Side-chain replacements in an antibody against a Kineococcus BON domain-containing protein

The antibody covered a largely acidic surface of its target, a BON domain-containing protein from Kineococcus. A long loop carrying aspartate, glutamate, tyrosine and proline ran through the middle, flanked by a helix end and by strands with exposed valines. The binder was an Fv, and numbering is sequential along each chain shown.

Target: MSDRDAARAAKSQVQDLVGSDPRVNGIGLTHVGPAWAVKVNVVDDQDYPELPEQVSGVPVVVRGVGRISAL

Starting design: VH: EVQLVESGGGLVQPGGSLRLSCAASGYTFSDYNIHWVRQAPGKGLEWVARVRTYSGATSYNQKFKGRFTLSVDNSKNTAYLQMNSLRAEDTAVYYCARSGLFWWGQGTLVTVSS VL: DIQMTQSPSSLSASVGDRVTITCRSSQSIRVSESKSLLHWYQQKPGKAPKLLIYTTDLLQSGVPSRFSGSGSGTDFTLTISSLQPEDFATYFCSQSLSEPYTFGQGTKVEIK

Folding the sequences together gives this model.
């Protein structure tokens, strides 16, 4: 299984963990250093559950949506 | 290898202050949160605070709000816990831990005693 | 605050025994049909806690498969299928659904 394929499988597991939590805006893929990782976008960087930092060996990072730049 | 090393503990009188440090290495510091968790001698674990290293955003156990301040210096891969107005009940080993409390340092002892 | 209550507070067991420790949260910490934000830690004297199991039943890397977790919602169990000499320690559960994050009081597992 490639690193990218492993990250996609972990993304599915993270989707199960976040479910329908309204504090989570989206889940995607990104990099943590050289490795593929799951990115969890949250609505409020101050208010979300503390998620596992990895799932099945794949890193999970949480980012606040409030970082969107309009300019 | 991921490492978290706490420092700055020691003996302090009631009403005093200490600043604890959590020096991180072996990973990209801004990718993970830092938490502080304490354990009084012979007691359980108590979450103190966390900082989102990416943004600097902090949250505190309300029990400590106003006395403890958590900050980061991303250029040094270090989080700081400033503890003021210390009391005897603040005597504990203070651990720092990474996101999800997955990795823990070995702790630094704070003793608040006359 | 979500209170975490462990049972028993201590137990004595022999090498090879099957050991179970329970943890109950004061309100649901469920995030999906089968997952709750419930974690288990092992702590030996003078050492920091070490993560064993996260999100109910996922085994942390490097943790032996004799450790397993189960439960949902409010009731959770850590099982050690065949106790080994290195497993004599104190075990804590925790929740990370809402701040303040909270821990159980601990369960000390001692040699019989």
């Amino acid at each position: 299984m490639s690193d990218r394929d492993a990250a996609r499988a972990a993304k599915s597991q993270v989707q199960d963990l976040v479910g329908s939590d309204p504090r989570v805006n989206g889940i995607g893929l990104t990099h943590v250093g050289p490795a593929w990782a799951v990115k969890v976008n949250v609505v409020d960087d101050q208010d979300y559950p503390e998620l596992p930092e990895q799932v099945s060996g794949v890193p999970v990072v949480v980012r606040g949506v409030g970082r969107i730049s309009a300019l | 290898e991921v490492q978290l090393v706490e420092s700055g503990g020691g003996l302090v009188q009631p009403g005093g202050s200490l600043r604890l440090s959590c020096a991180a290495s072996g990973y990209t510091f801004s990718d993970y949160n830092i938490h502080w968790v304490r354990q009084a001698p012979g007691k359980g674990l108590e979450w103190v605070a966390r900082v989102r290293t990416y943004s600097g955003a902090t949250s505190y156990n309300q029990k400590f709000k106003g006395r403890f301040t958590l900050s980061v210096d991303n250029s040094k891969n270090t989080a700081y816990l400033q503890m003021n107005s210390l009391r005897a009940e603040d005597t504990a080993v203070y651990y720092c831990a990474r996101s999800g409390l997955f990795w823990w340092g070995q702790g630094t002892l704070v003793t608040v005693s006359s | 605050d979500i209170q975490m209550t462990q049972s028993p507070s201590s137990l004595s067991a022999s090498v090879g025994d099957r050991v179970t420790i329970t943890c109950r949260s004061s309100q649901s910490i469920r995030v999906s049909e089968s997952k709750s934000l419930l974690h288990w830690y092992q702590q030996k004297p003078g050492k920091a806690p070490k993560l064993l199991i996260y999100t109910t039943d996922l085994l942390q890397s490097g943790v032996p498969s004799r450790f397993s977790g189960s439960g949902s919602g409010t009731d959770f169990t850590l099982t050690i299928s065949s106790l080994q000499p290195e497993d004599f320690a104190t075990y804590f559960c925790s929740q990370s659904l809402s701040e303040p994050y909270t821990f159980g009081q601990g369960t000390k597992v001692e040699i019989k």

At the start, heavy-chain N33, H35, R52 and G100 and light-chain S96 and Y101 surrounded target E50, while heavy-chain Y32, R98 and F102 met target E53. Each trial altered the best design so far, called the parent. All structures and outcomes were computed predictions, untested by experiment.

Trial 1. Incorporating heavy-chain D31E was predicted to leave affinity about the same. In CDR-H1, the aspartate formed a salt bridge with target R63. The longer glutamate kept it and reached target V32, while heavy-chain Y54 lost contact with target R67. Either acid apparently served, and the parent was kept.

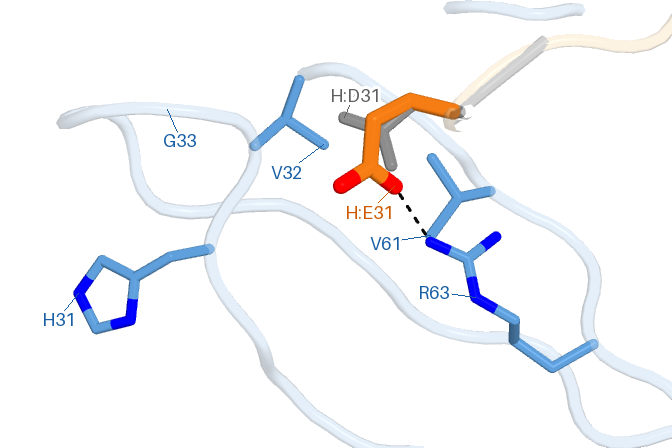
Heavy-chain D31E beside target V32 and R63, with the old side chain gray, the new one orange and target residues blue. Each close-up shows one of several predicted models, with close polar atoms joined by dashes; the text goes by what most predictions agree on, which may be fewer bonds.

Trial 2. When heavy-chain S99R was put into the binder, predicted affinity fell. This CDR-H3 serine only grazed target E50 and E53, and with arginine the complex could not be modelled reliably. A positive charge might seem suited to those glutamates, but there was probably too little room for so long a side chain. Serine stayed.

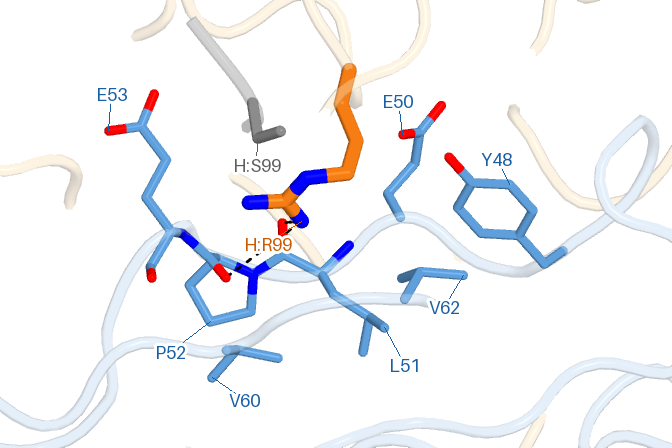
Heavy-chain S99R with target Y48, E50, P52 and E53.

Trial 3. With heavy-chain F102E, computed binding came out far weaker than for the parent. The CDR-H3 phenylalanine had rested against target P52, E53 and Q54, whereas the variant had no dependable placement. Glutamate likely removed a broad packing surface and brought a repelling charge near target E53. The replacement was dropped.

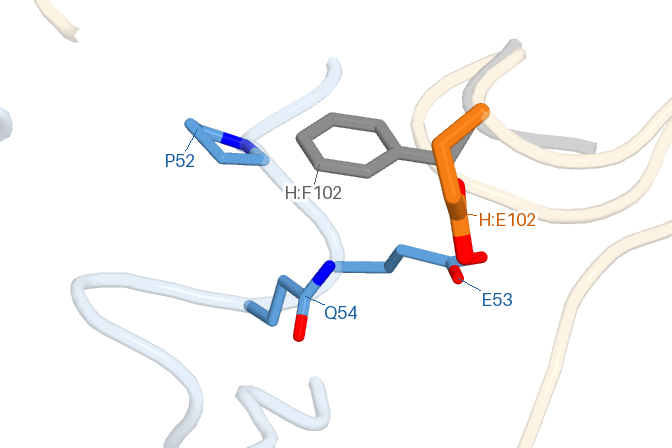
Heavy-chain F102E laid onto the parent's pose, with target P52, E53 and Q54.

Trial 4. After heavy-chain S99E, the binder was expected to bind much more loosely. Serine's light touch on target E50 and E53 gave way to an uncertain binding arrangement. Glutamate plausibly added charge repulsion to crowding, which would explain why it fared worse than arginine. The parent was retained.

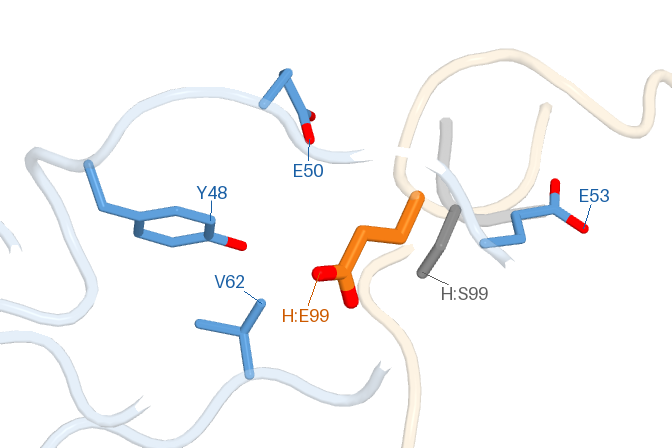
Heavy-chain S99E with target Y48, E50, E53 and V62.

Trial 5. In terms of predicted binding, light-chain E99S was a large improvement over the parent. Neither residue at this CDR-L3 position touched the target steadily. Elsewhere, heavy-chain R50 gained a salt bridge with target E50 and packing against target Y48, and heavy-chain R52 gained a hydrogen bond to the backbone of target V62. Heavy-chain Y54 lost contact with target R67. Removing a negative charge may have eased repulsion from the acidic loop, since charges act beyond touching distance. This design became the parent.

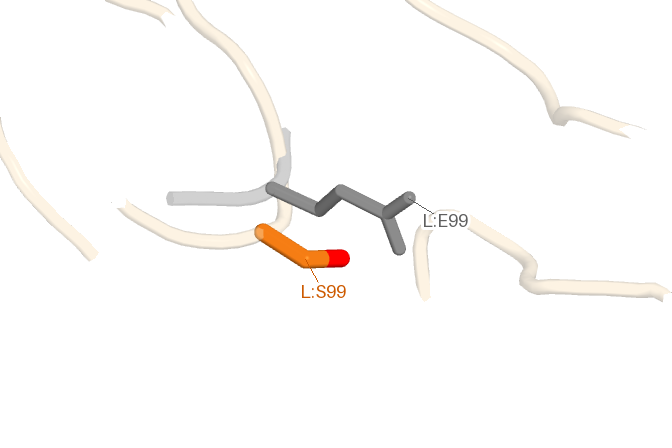
Light-chain E99S, with no target residue close enough to be drawn.

Trial 6. Incorporating heavy-chain N33S and R98Y was predicted to reduce affinity sharply. N33 in CDR-H1 had hydrogen-bonded to target Y48, and R98 in CDR-H3 had formed a salt bridge with target E53. No trustworthy complex emerged for the variant. Serine's shorter reach or tyrosine's lack of charge could have been responsible, but the trial did not separate them. Both were discarded.

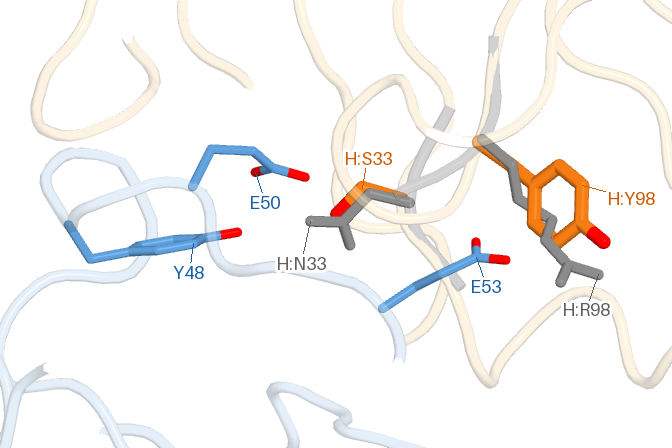
Heavy-chain N33S and R98Y laid onto the parent's pose, with target Y48, E50 and E53.

Trial 7. When heavy-chain D31E was put into the current parent, predicted affinity held. Here aspartate already touched target V32 as well as pairing with target R63, and glutamate kept only the salt bridge. The extra length again offered no evident advantage, so aspartate stayed.

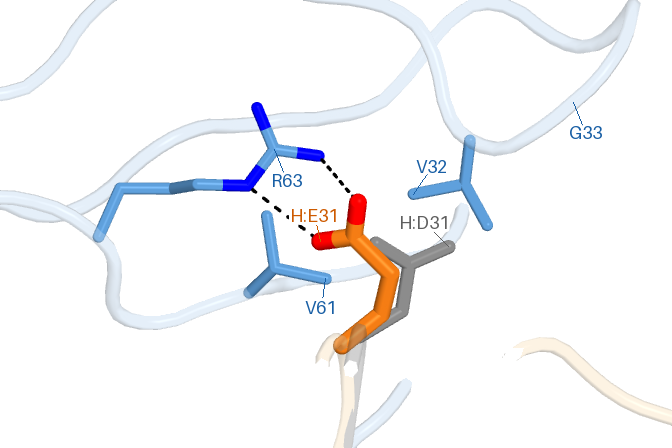
Heavy-chain D31E with target V32, G33, V61 and R63.

Trial 8. With heavy-chain S99G, modelled binding came out weaker than for the parent. Serine packed against target E53 in this parent, but glycine only brushed target E50 and E53, and neighbouring heavy-chain G100 lost its backbone hydrogen bond to target E50. Glycine may have made the loop too flexible. Serine was kept, apparently small enough to fit yet able to support the loop.

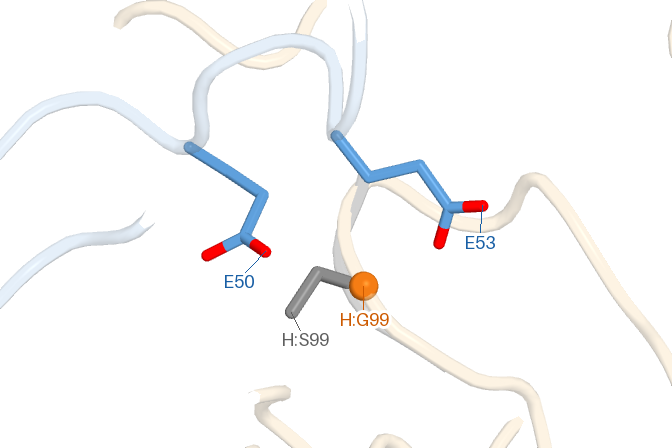
Heavy-chain S99G with target E50 and E53.

Trial 9. After heavy-chain R98N and G100N, the binder was expected to bind far more loosely. In the parent, R98 paired with target E53 and the G100 backbone bonded to target E50; the variant could not be placed with confidence. Losing the charge, crowding the glycine's position, or both could account for this. Neither replacement was carried forward.

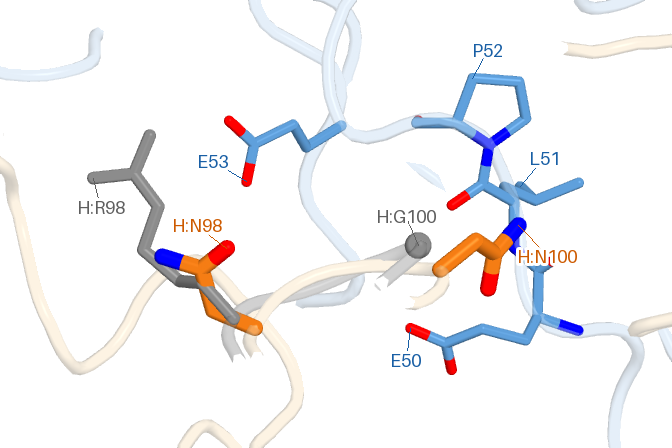
Heavy-chain R98N and G100N laid onto the parent's pose, with target E50, L51, P52 and E53.

Trial 10. For predicted binding, heavy-chain Y32I was a large step backward. Isoleucine still contacted target E53 from CDR-H1, as tyrosine had. However, heavy-chain F102 lost its packing against target E53 and Q54, light-chain T55 lost contact with target P52, and heavy-chain R52 came close to the like charge of target R63. The flat ring may have organised the surrounding interface in a way a branched side chain could not. Tyrosine stayed.

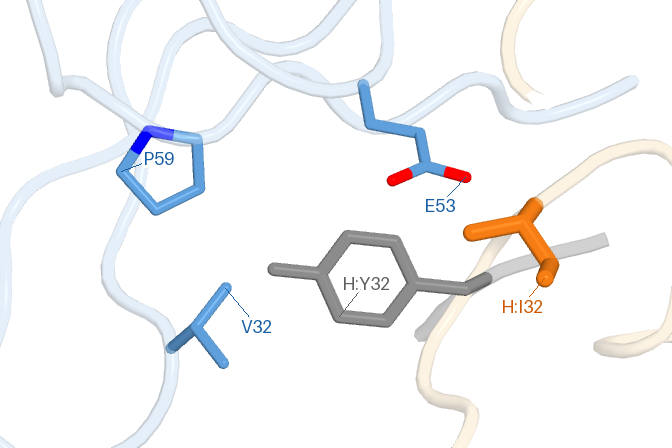
Heavy-chain Y32I with target V32, E53 and P59.

Trial 11. Incorporating heavy-chain D31P and Y54L was predicted to make little difference to affinity. Proline gave up the salt bridge with target R63 and lay against target V32 and V61, while leucine in CDR-H2 preserved tyrosine's contact with target R63. Heavy-chain T28 gained contact with target V32, but heavy-chain Y32, heavy-chain R52 and light-chain T55 lost packing against target E53, V62 and P52, respectively. New nonpolar contact may have offset the losses. The parent was unchanged.

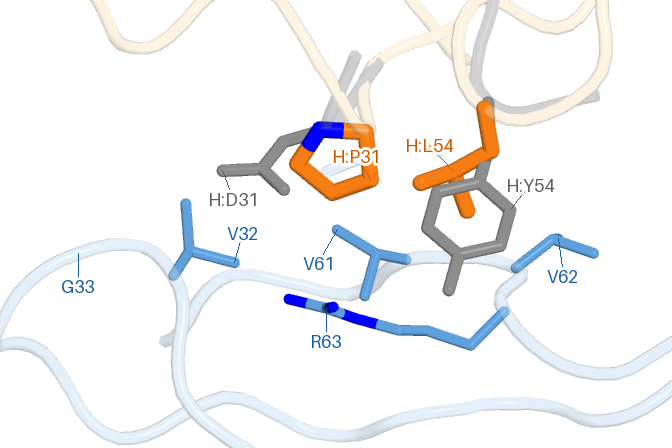
Heavy-chain D31P and Y54L with target V32, V61, V62 and R63.

Trial 12. When light-chain Y101I was put into the binder, predicted affinity rose. The CDR-L3 tyrosine had packed against target E50 and hydrogen-bonded to the backbone of target Y48. Isoleucine kept only the packing, so the contacts did not explain the gain, although a smaller side chain may have fitted more comfortably. This design became the parent.

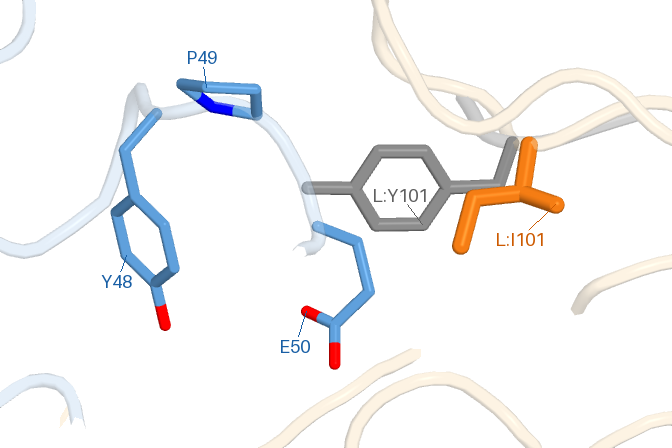
Light-chain Y101I with target Y48, P49 and E50.

Trial 13. With heavy-chain Y32D and F102W, computed binding came out far weaker than for the parent. Both original rings had contacted target E53, with F102 also covering target P52 and Q54, and the variant yielded no reliable structure of the complex. Aspartate was a plausible culprit, since it removed the ring lost in trial 10 and put an acid near target E53, but this trial alone could not assign blame. The pair was rejected.

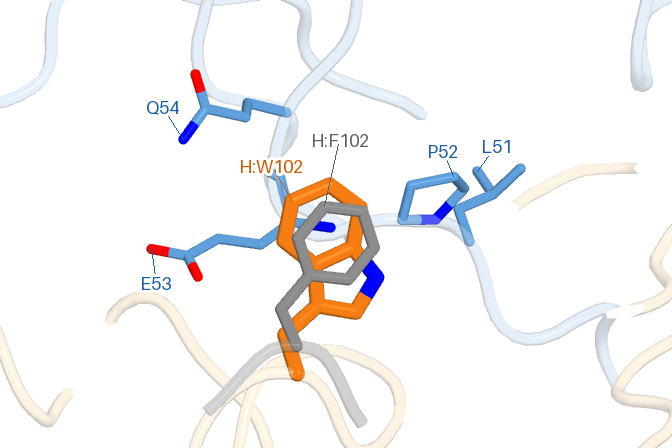
Heavy-chain F102W with target L51, P52, E53 and Q54.

Trial 14. After heavy-chain F102W and light-chain V31I, the binder was expected to bind more tightly. Tryptophan covered target P52, E53 and Q54, as phenylalanine had. In CDR-L1, valine had touched only target L17, whereas isoleucine also reached target V18, D21 and P49. Light-chain S32 gained hydrogen bonds to the backbone of target D16 and L17, and heavy-chain R52 gained packing against target R63. Light-chain Y54 lost a hydrogen bond to target Q54, and light-chain T55 lost contact with target L17. Fuller packing at the helix end may have helped, though neither replacement could be credited alone. Tryptophan was evidently tolerated, pointing to heavy-chain Y32D as the likely problem in trial 13. Both replacements were carried forward.

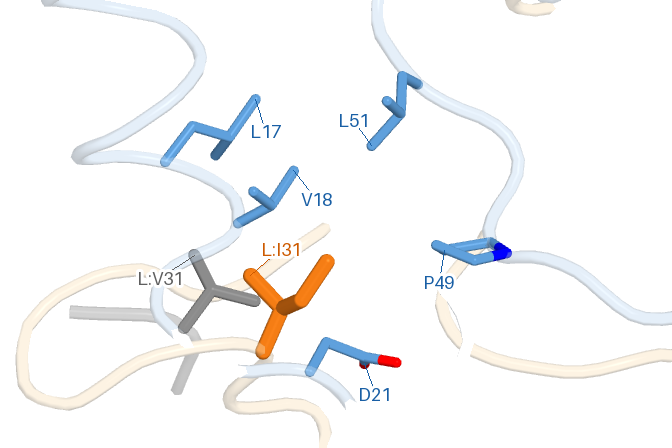
Light-chain V31I with target L17, V18, D21 and P49.

Trial 15. In terms of predicted binding, light-chain Y54L was a large step backward from the parent. Leucine kept this framework position's contact with target P52, but heavy-chain W102 lost its own contact with that proline, and light-chain S32 lost its hydrogen bond to the backbone of target L17. The tyrosine ring probably helped position both chains against the target, and it was retained.

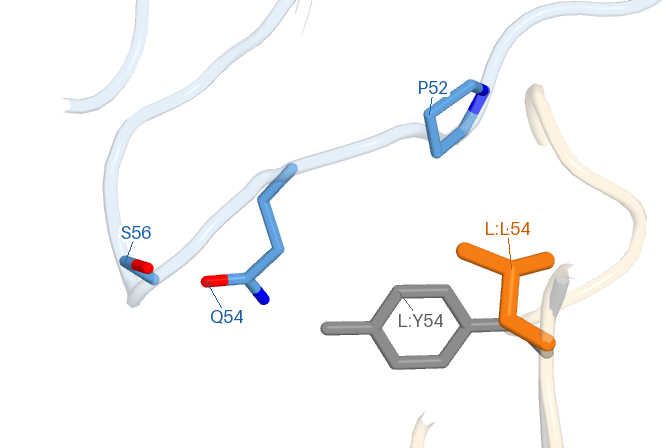
Light-chain Y54L with target P52, Q54 and S56.

The best design came from trial 14 and was predicted to bind far better than the start, with a confidently modelled interface. It carried heavy-chain F102W and light-chain V31I, E99S and Y101I.

Final design: VH: EVQLVESGGGLVQPGGSLRLSCAASGYTFSDYNIHWVRQAPGKGLEWVARVRTYSGATSYNQKFKGRFTLSVDNSKNTAYLQMNSLRAEDTAVYYCARSGLWWWGQGTLVTVSS VL: DIQMTQSPSSLSASVGDRVTITCRSSQSIRISESKSLLHWYQQKPGKAPKLLIYTTDLLQSGVPSRFSGSGSGTDFTLTISSLQPEDFATYFCSQSLSSPITFGQGTKVEIK

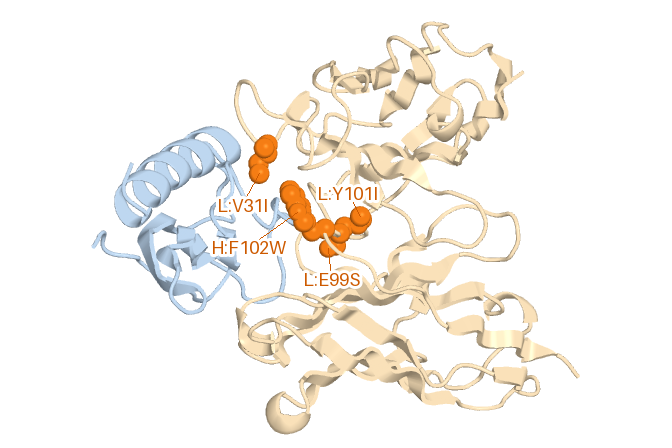
The whole final complex, with the target pale blue, the binder pale orange and side chains that differ from the start as orange spheres.

The predictions favored meeting this target's acidic loop with positive charges and hydrogen-bond donors. Heavy-chain R50, R52 and R98 paired with target E50, D45 and E53, respectively. Heavy-chain H35 and G100 and light-chain S96 also held target E50, and heavy-chain N33 bonded to target Y48. Heavy-chain position 99 did best with serine, and light-chain position 99 did far better with serine than with glutamate.

Around that polar centre, the predictions favored aromatic rings at heavy-chain 32 and 102 and light-chain 54, over target P52 to Q54. Isoleucine suited light-chain 101 and, alongside heavy-chain W102, light-chain 31. Heavy-chain 31 and 54 tolerated the replacements tried. The changes to avoid were adding acids near target E50 and E53, enlarging or removing the heavy-chain S99 side chain, and trading the heavy-chain Y32 or light-chain Y54 ring for a branched side chain. Replacing heavy-chain R98 together with N33 or G100 was also strongly disfavored.